# A minibinder against the endoribonuclease YoeB

The target was endoribonuclease YoeB from Lachnospiraceae, a member of a family of RNA-cleaving toxins from bacterial toxin–antitoxin systems.

Target sequence, possibly one domain of the protein: MRNLMWQSDAWQEYLEFQSNKTMLKRINLLLKDVMRNGYDASYGKVELLKGDFTGYASIRIDQKNRIIFEADESMVVVIQCGNHYKDH

Starting binder, 70 residues: GPAALERAIEEVARRAVAVLRRLGLARGFDPESEPGRFILRRFAKRHNRAIYDDPDALRRFRERVAELLQ

This is the structural model for those sequences.
């Protein structure tokens, strides 16, 4: 199982879900799957990003929210955890 | 040579900063944090193996990214 690191902004986005138990449970399940399986995670729809974003992947939390991450054999780095728009 | 490596560091650093800005990561990005080092090391691996394989070049690459983000 890989270690998990958070880019600081992604951690702040994650903390915003603490009052939404259903969403928090889904995010935690998705993260656990990514820590185990990397890009082969199957609990959500993993999309490998392309072009200039090669090396990053997106996994859908719901219609509005995604996790963006990068992984190798030992580590997952979460770089976004929330909506794909910048407004709140 | 050394001059070619320095030019490569500049080119790859500018490309990394452009990508970080498009992902919305540039404002809070610390190249010397553990997540920042991970991201930039993998960026170097994808774009220029001479930077990736040389610890001093990789460090200078991170330093240049930090300068460009200021």
């Amino acid at each position: 199982m890989r270690n998990l690191m958070w880019q600081s902004d992604a951690w702040q986005e994650y903390l915003e879900f603490q009052s939404n138990k259903t969403m928090l449970k889904r995010i935690n399940l998705l993260l656990k799957d990514v820590m185990r399986n990397g890009y082969d995670a199957s609990y959500g729809k993993v999309e490998l990003l392309k072009g200039d974003f090669t090396g990053y992947a997106s996994i859908r939390i719901d219609q509005k929210n995604r996790i963006i991450f990068e992984a190798d054999e030992s580590m997952v780095v979460v770089i976004q955890c929330g909506n794909h728009y910048k407004d709140h | 040579g050394p001059a070619a490596l320095e030019r490569a560091i500049e080119e790859v650093a500018r490309r990394a900063v452009a990508v970080l800005r498009r992902l919305g990561l540039a404002r809070g990005f610390d190249p010397e944090s553990e997540p920042g080092r991970f991201i930039l090391r993998r960026f170097a691996k994808r774009h220029n193996r001479a930077i990736y394989d040389d610890p001093d070049a990789l460090r200078r690459f991170r330093e240049r990214v930090a300068e460009l983000l200021q």

The site lay across the target's strands, where M5, M75, V77 and I79 offered a hydrophobic surface beside the acidic E70 and D72. It was bordered by a target loop running from D52 to Y56 and by the polar stretch Q7, S8 and D9. The binder met it with two helices and the loop between them.

All structures and binding outcomes here were computed, and none was checked by experiment. Each round mutated the incumbent, the best design up to that point.

## The borders of the site

Round 1 combined R15K, R22W and R46K. Binder R15 had no stable contact, R22 formed a salt bridge with target D52 and leaned on F53, and R46 lay against target T54 and G55, hydrogen-bonding to the T54 backbone and pairing with E70. Due to these mutations, the predicted interaction was severely undermined. The variant could not be placed reliably on the target. Disturbing the arginines' polar contacts was a plausible cause, but no single mutation could be blamed.

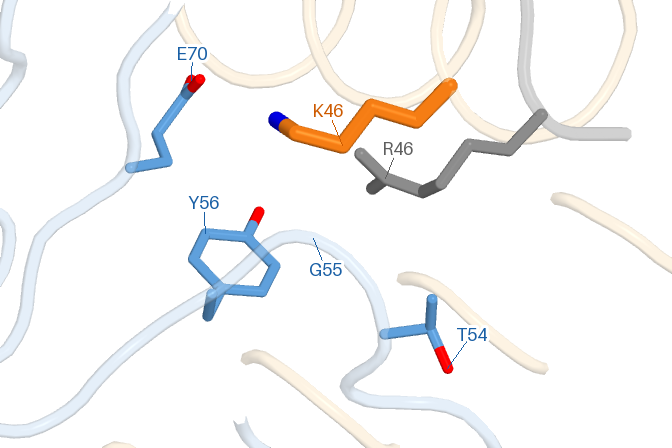
R46K beside target T54, G55, Y56 and E70, with the old side chain gray, the new one orange and target residues blue. These views use one predicted model apiece and draw its polar contacts as dashes; the text counts only contacts that most of the models share.

Round 2 made L23F in helix 1, where the leucine touched target F53 and Y56 and made a backbone hydrogen bond to Q80. For predicted binding, the mutation was inconsequential, and leucine stayed. The phenylalanine kept those contacts and also reached target L49, I68 and I79, suggesting that this hydrophobic patch had room for a ring without needing one.

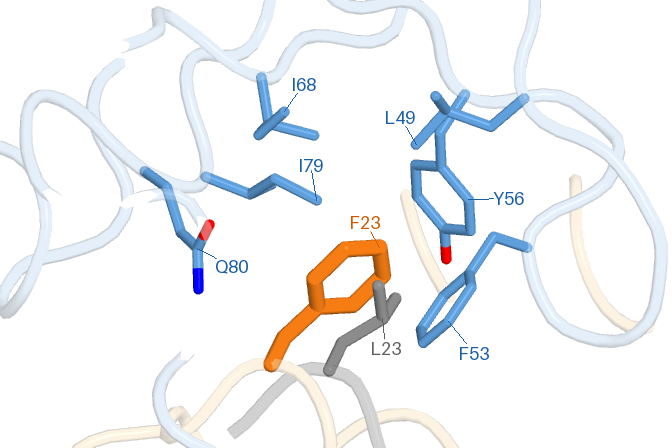
L23F among target L49, F53, Y56, I68, I79 and Q80.

Round 3 tried F29Y at a binder loop residue that grazed target Q7. It appeared to have no real effect on modelled binding and was not kept. The tyrosine rested more fully against Q7, but that closer contact seemed to be worth little.

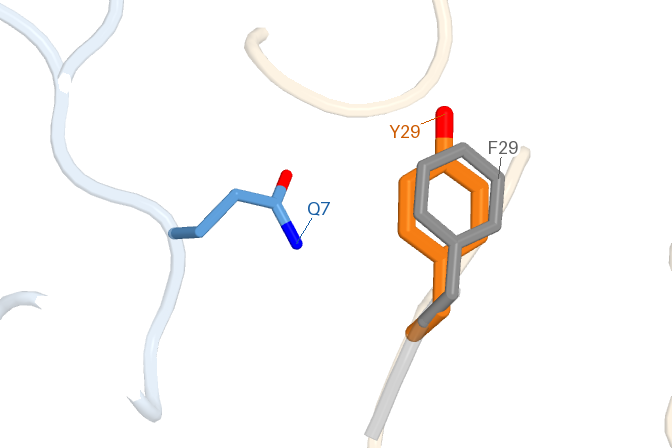
F29Y next to target Q7.

## Helix 2 across the target's strands

Round 4 made R42K. The arginine had packed against target E70, formed a salt bridge with it and hydrogen-bonded to the A71 backbone. The binder with R42K was a stronger predicted hit and became the incumbent. The lysine touched both E70 and D72, with its salt bridge now to D72. A smaller side chain may have fitted better between the two acids.

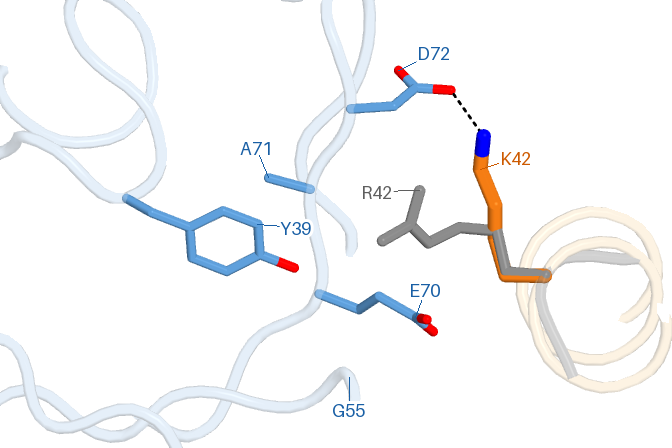
R42K with target Y39, G55, E70, A71 and D72.

Round 5 followed with K42H, replacing the lysine that lay against target E70 and paired with D72. The predicted interaction was undisturbed, and lysine remained. Histidine touched both acids and hydrogen-bonded to D72, so a compact polar group apparently served as well as a salt bridge.

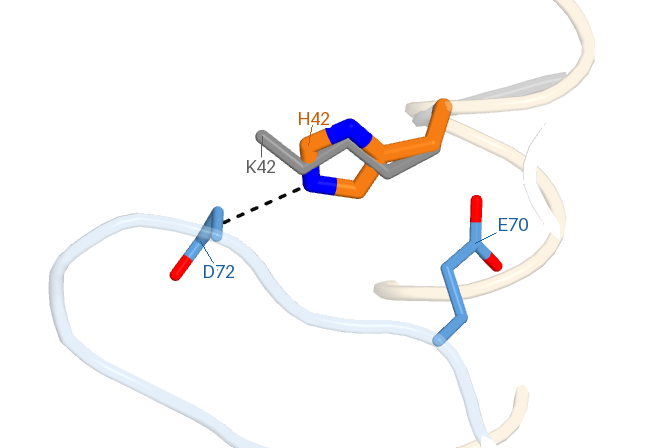
K42H beside target E70 and D72.

Round 6 introduced I39M, where the isoleucine touched only target V77. For predicted binding, the mutation was highly beneficial, and it was carried forward. Methionine reached target Q7, V77 and I79, probably because its longer, unbranched chain could spread over the strand surface. Binder V19 also gained target Y56, and binder P35 gained target V77. Binder K42 traded its D72 contacts for a hydrogen bond to the target's A71 backbone, so that salt bridge was evidently dispensable.

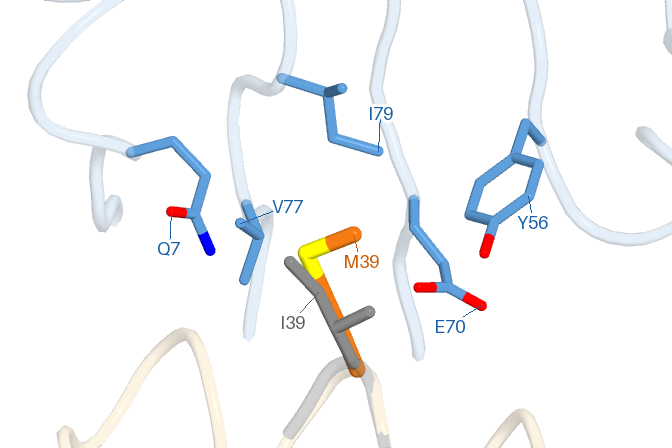
I39M among target Q7, Y56, E70, V77 and I79.

Round 7 tested R46A. In the incumbent, this arginine lay on target T54 and G55, hydrogen-bonded to Y56 and the T54 backbone, and paired with E70. The mutation appeared to impair modelled binding severely and was dropped. No dependable binding arrangement emerged. Arginine's length and charged tip probably let it hold the target's loop and strand at once, which a methyl group could not do.

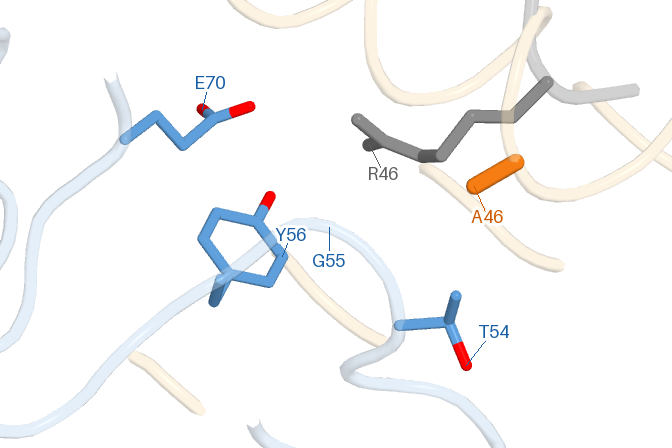
R46A facing target T54, G55, Y56 and E70.

## The binder loop and its flanking helices

Round 8 made G24Q at a loop glycine that only brushed target D9 and Q80. The binder with G24Q was a weaker predicted hit than the incumbent. The glutamine skimmed the same residues and target H84, so contacts did not explain the loss. The turn out of helix 1 may have needed glycine's backbone freedom.

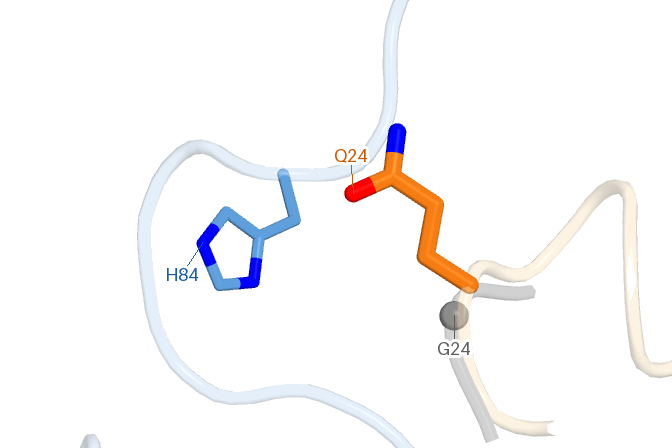
G24Q near target H84.

Round 9 combined G28Y, F38Y and M39W. Binder G28 lightly touched target Q7, S8 and D9; F38 sat among target M5, E70, A71, D72, M75 and V77; and M39 covered target Q7, V77 and I79. Due to these mutations, the predicted interaction was badly undermined. The complex could not be modelled with confidence. All three residues had grown, making crowding a reasonable guess, though their effects could not be separated.

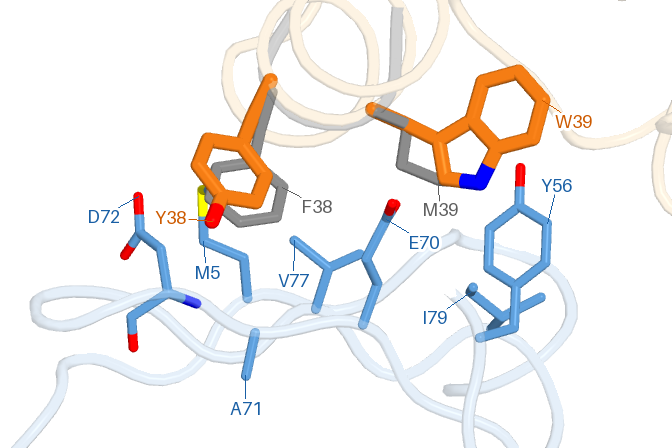
F38Y and M39W, laid onto the earlier design's pose, with target M5, Y56, E70, A71, D72, V77 and I79.

Round 10 brought R22L, F29I and E34D. Binder R22 engaged target D52 and F53, F29 by now rested on target Q7, and E34 lay against target M5. For predicted binding, the set was very harmful. Leucine kept F53 without the salt bridge, while the isoleucine and aspartate scarcely reached their partners. Binder V19 and R46 lost their links to target Y56, and binder P35 lost target V77. Several small losses may have added up.

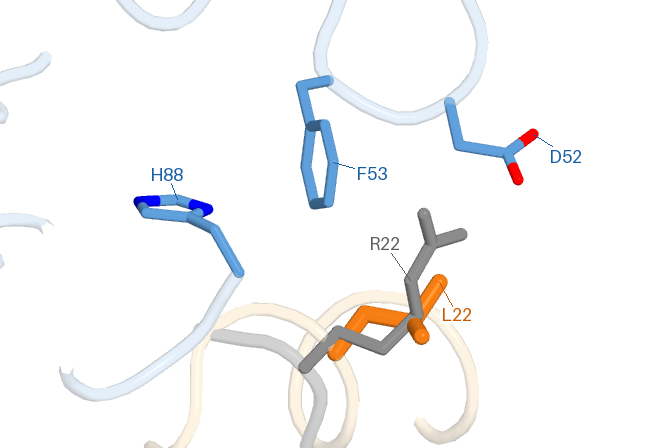
R22L with target D52, F53 and H88.

Round 11 made F38V alone, replacing the ring that spanned target M5, E70 to D72, M75 and V77. It appeared to impair computed binding drastically. The binder no longer had a well-defined position on the target, probably because valine was too short to cover this broad patch.

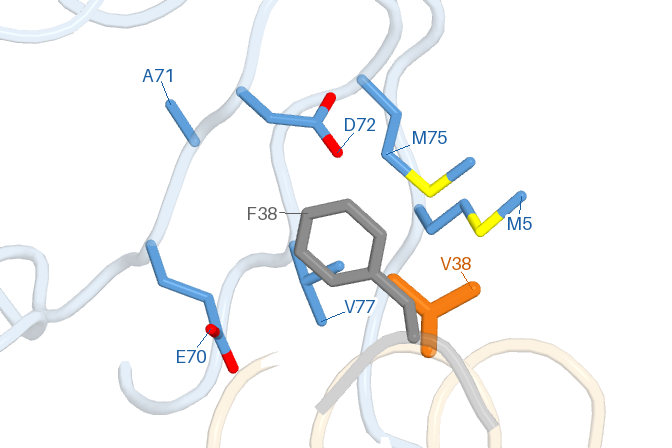
F38V against target M5, E70, A71, D72, M75 and V77.

Round 12 tried G24S at the glycine that skirted target D9 and Q80. This binder was a far weaker predicted hit than the incumbent. Serine made only glancing contact with target D9, K86 and D87, and binder K42 switched from the target's A71 backbone to a D72 salt bridge. With both a small and a long side chain disfavored, the shape of the loop seemed a likelier cause than bulk.

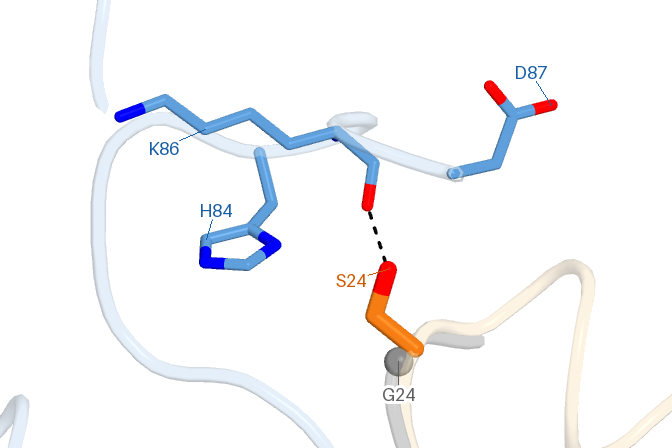
G24S near target H84, K86 and D87.

Round 13 made F43L in helix 2, where the ring only just reached target Y56. Due to F43L, the predicted interaction was greatly undermined. The leucine's contact was equally faint, but binder R46 lost its hydrogen bond to Y56. The phenylalanine may have braced that arginine or the binder's own fold.

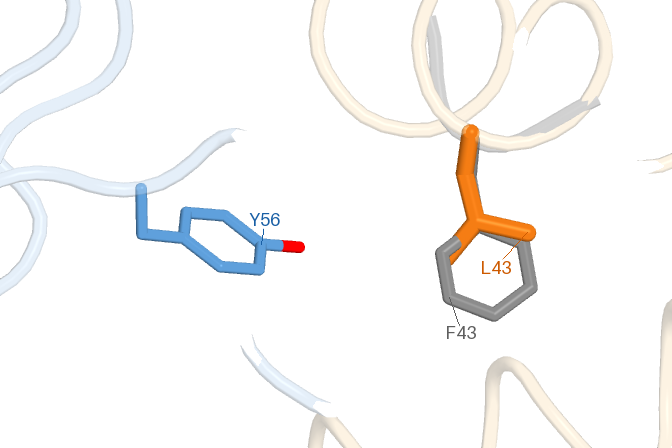
F43L beside target Y56.

Round 14 applied R22A, L25I and G28N to the incumbent, still the design from round 6. Binder R22 had held target D52 and F53, L25 lay on target Q7 and I79, and G28 grazed target Q7 to D9. For predicted binding, the combination was beneficial, and all three mutations were kept.

Alanine retained F53 but gave up the salt bridge, isoleucine kept the leucine's partners, and asparagine packed against D9 and hydrogen-bonded to it. Binder M39 gained target Y56, and binder K42 moved from target A71 back to D72. The new bond to D9 may have helped, but no variant isolated it.

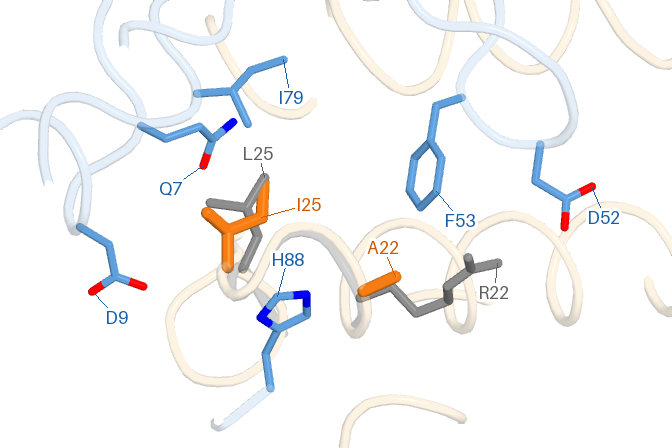
L25I and R22A with target Q7, D9, D52, F53, I79 and H88.

## The helix faces over the target's loop and strands

Round 15 combined V19H, A22Q and R46T. Binder V19 touched target D52, F53 and Y56, A22 touched target F53, and R46 linked target T54, G55 and Y56 with E70. The mutations appeared to impair modelled binding sharply. Histidine hydrogen-bonded to Y56 and the D52 backbone and glutamine kept F53, but threonine made no lasting contact, and binder K42 left target D72 for A71. Given round 7, the missing arginine was the likeliest cause.

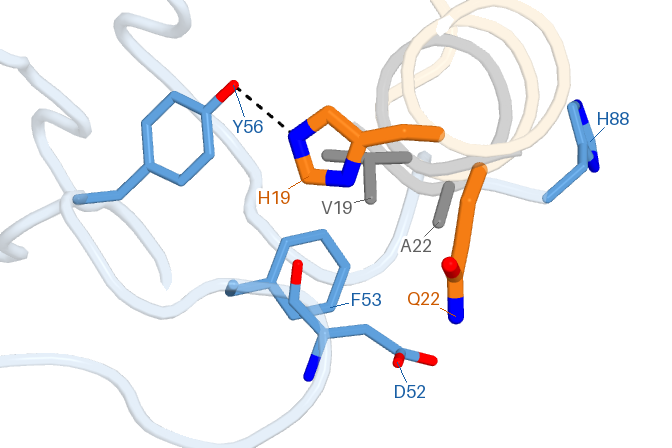
V19H and A22Q with target D52, F53, Y56 and H88.

Round 16 made N28T, P35R and F38W. Binder N28 bonded to target D9, P35 sat on target M5, W6 and V77, and F38 occupied its broad patch on the strands. This binder was a much weaker predicted hit than the incumbent. Threonine hydrogen-bonded to target Q7, S8 and D9, arginine to Q7 and tryptophan to D72, while binder R15 and H47 reached target D52. However, position 38 lost target M5, position 35 lost W6, position 29 lost Q7, and position 39 lost Y56 and V77. The added polar bonds apparently could not repay the disturbed packing.

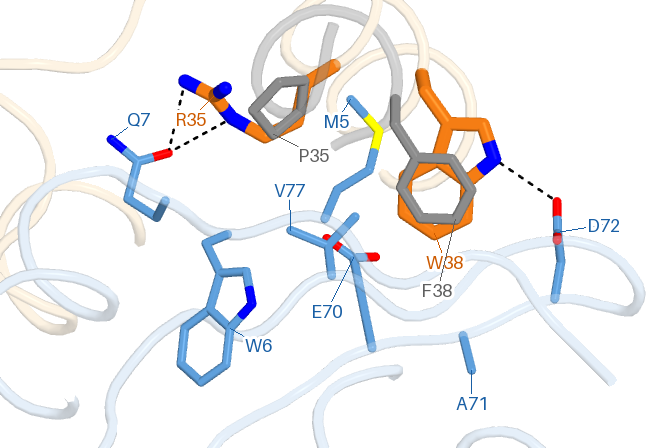
F38W and P35R among target M5, W6, Q7, E70, A71, D72 and V77.

Round 17 tested M39L, where methionine contacted target Q7, Y56, V77 and I79. The predicted interaction was essentially undisturbed, and methionine stayed. Leucine touched target E70, V77 and I79, while binder P35 lost V77. Unlike the original isoleucine, both leucine and methionine reached I79 and had no branch next to the backbone, which may have been what mattered.

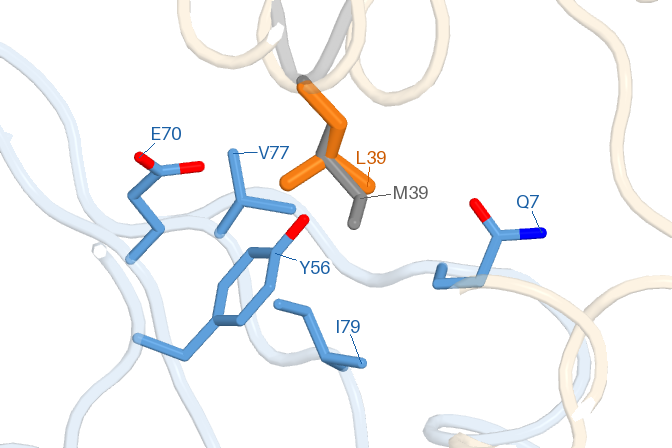
M39L among target Q7, Y56, E70, V77 and I79.

Round 18 combined R21Q, F29M and F38Y. Binder R21 had no regular partner on the target, F29 rested on target Q7, and F38 covered the patch around target M5 and V77. For predicted binding, the set was harmful and was not kept. Glutamine stayed out of contact, and methionine hardly reached Q7. Tyrosine hydrogen-bonded to target D72 but lost A71. Although binder R15 paired with target D52, binder P35 lost target V77 and binder M39 lost target Q7 and Y56. The hydroxyl may have displaced helix 2, though its effect was not isolated.

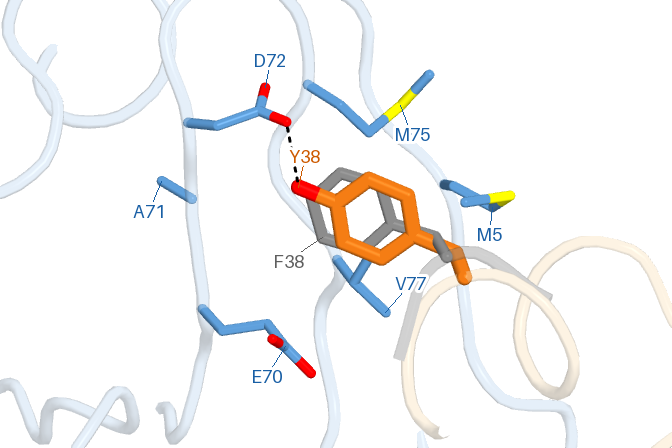
F38Y against target M5, E70, A71, D72, M75 and V77.

## The whole interface

The best design came from round 14 and carried R22A, L25I, G28N, I39M and R42K. Its interface was modelled with confidence, and it was predicted to bind far better than the start.

Final sequence: GPAALERAIEEVARRAVAVLRALGIARNFDPESEPGRFMLRKFAKRHNRAIYDDPDALRRFRERVAELLQ

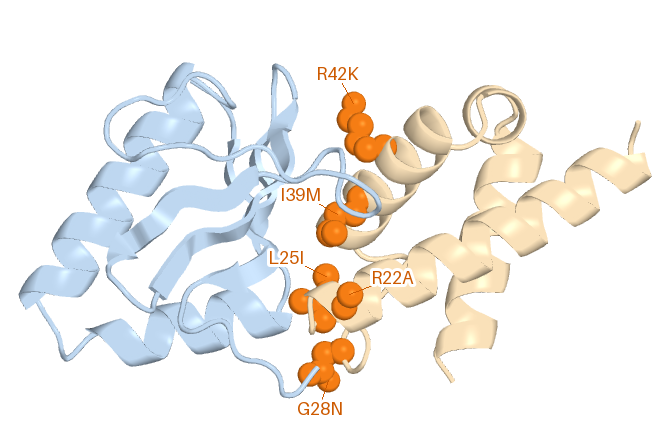
The final complex, with the target pale blue, the binder pale orange and the side chains that differ from the start as orange spheres.

The predictions favored an interface carried by helix 2: phenylalanine at 38 over target M5, M75 and V77, methionine or leucine at 39 reaching target V77 and I79, and arginine at 46 joining the target's T54 to Y56 loop with E70. Position 42 suited lysine or histidine beside target E70 and D72. Binder G24 and F43 were worth preserving despite their faint contacts.

Elsewhere, the predictions accepted leucine or phenylalanine at 23 and phenylalanine or tyrosine at 29, while binder A22, I25 and N28 were supported only as a group. They disfavored short side chains at 38 and 46, and every combination that put a larger ring at 38, even when it added hydrogen bonds.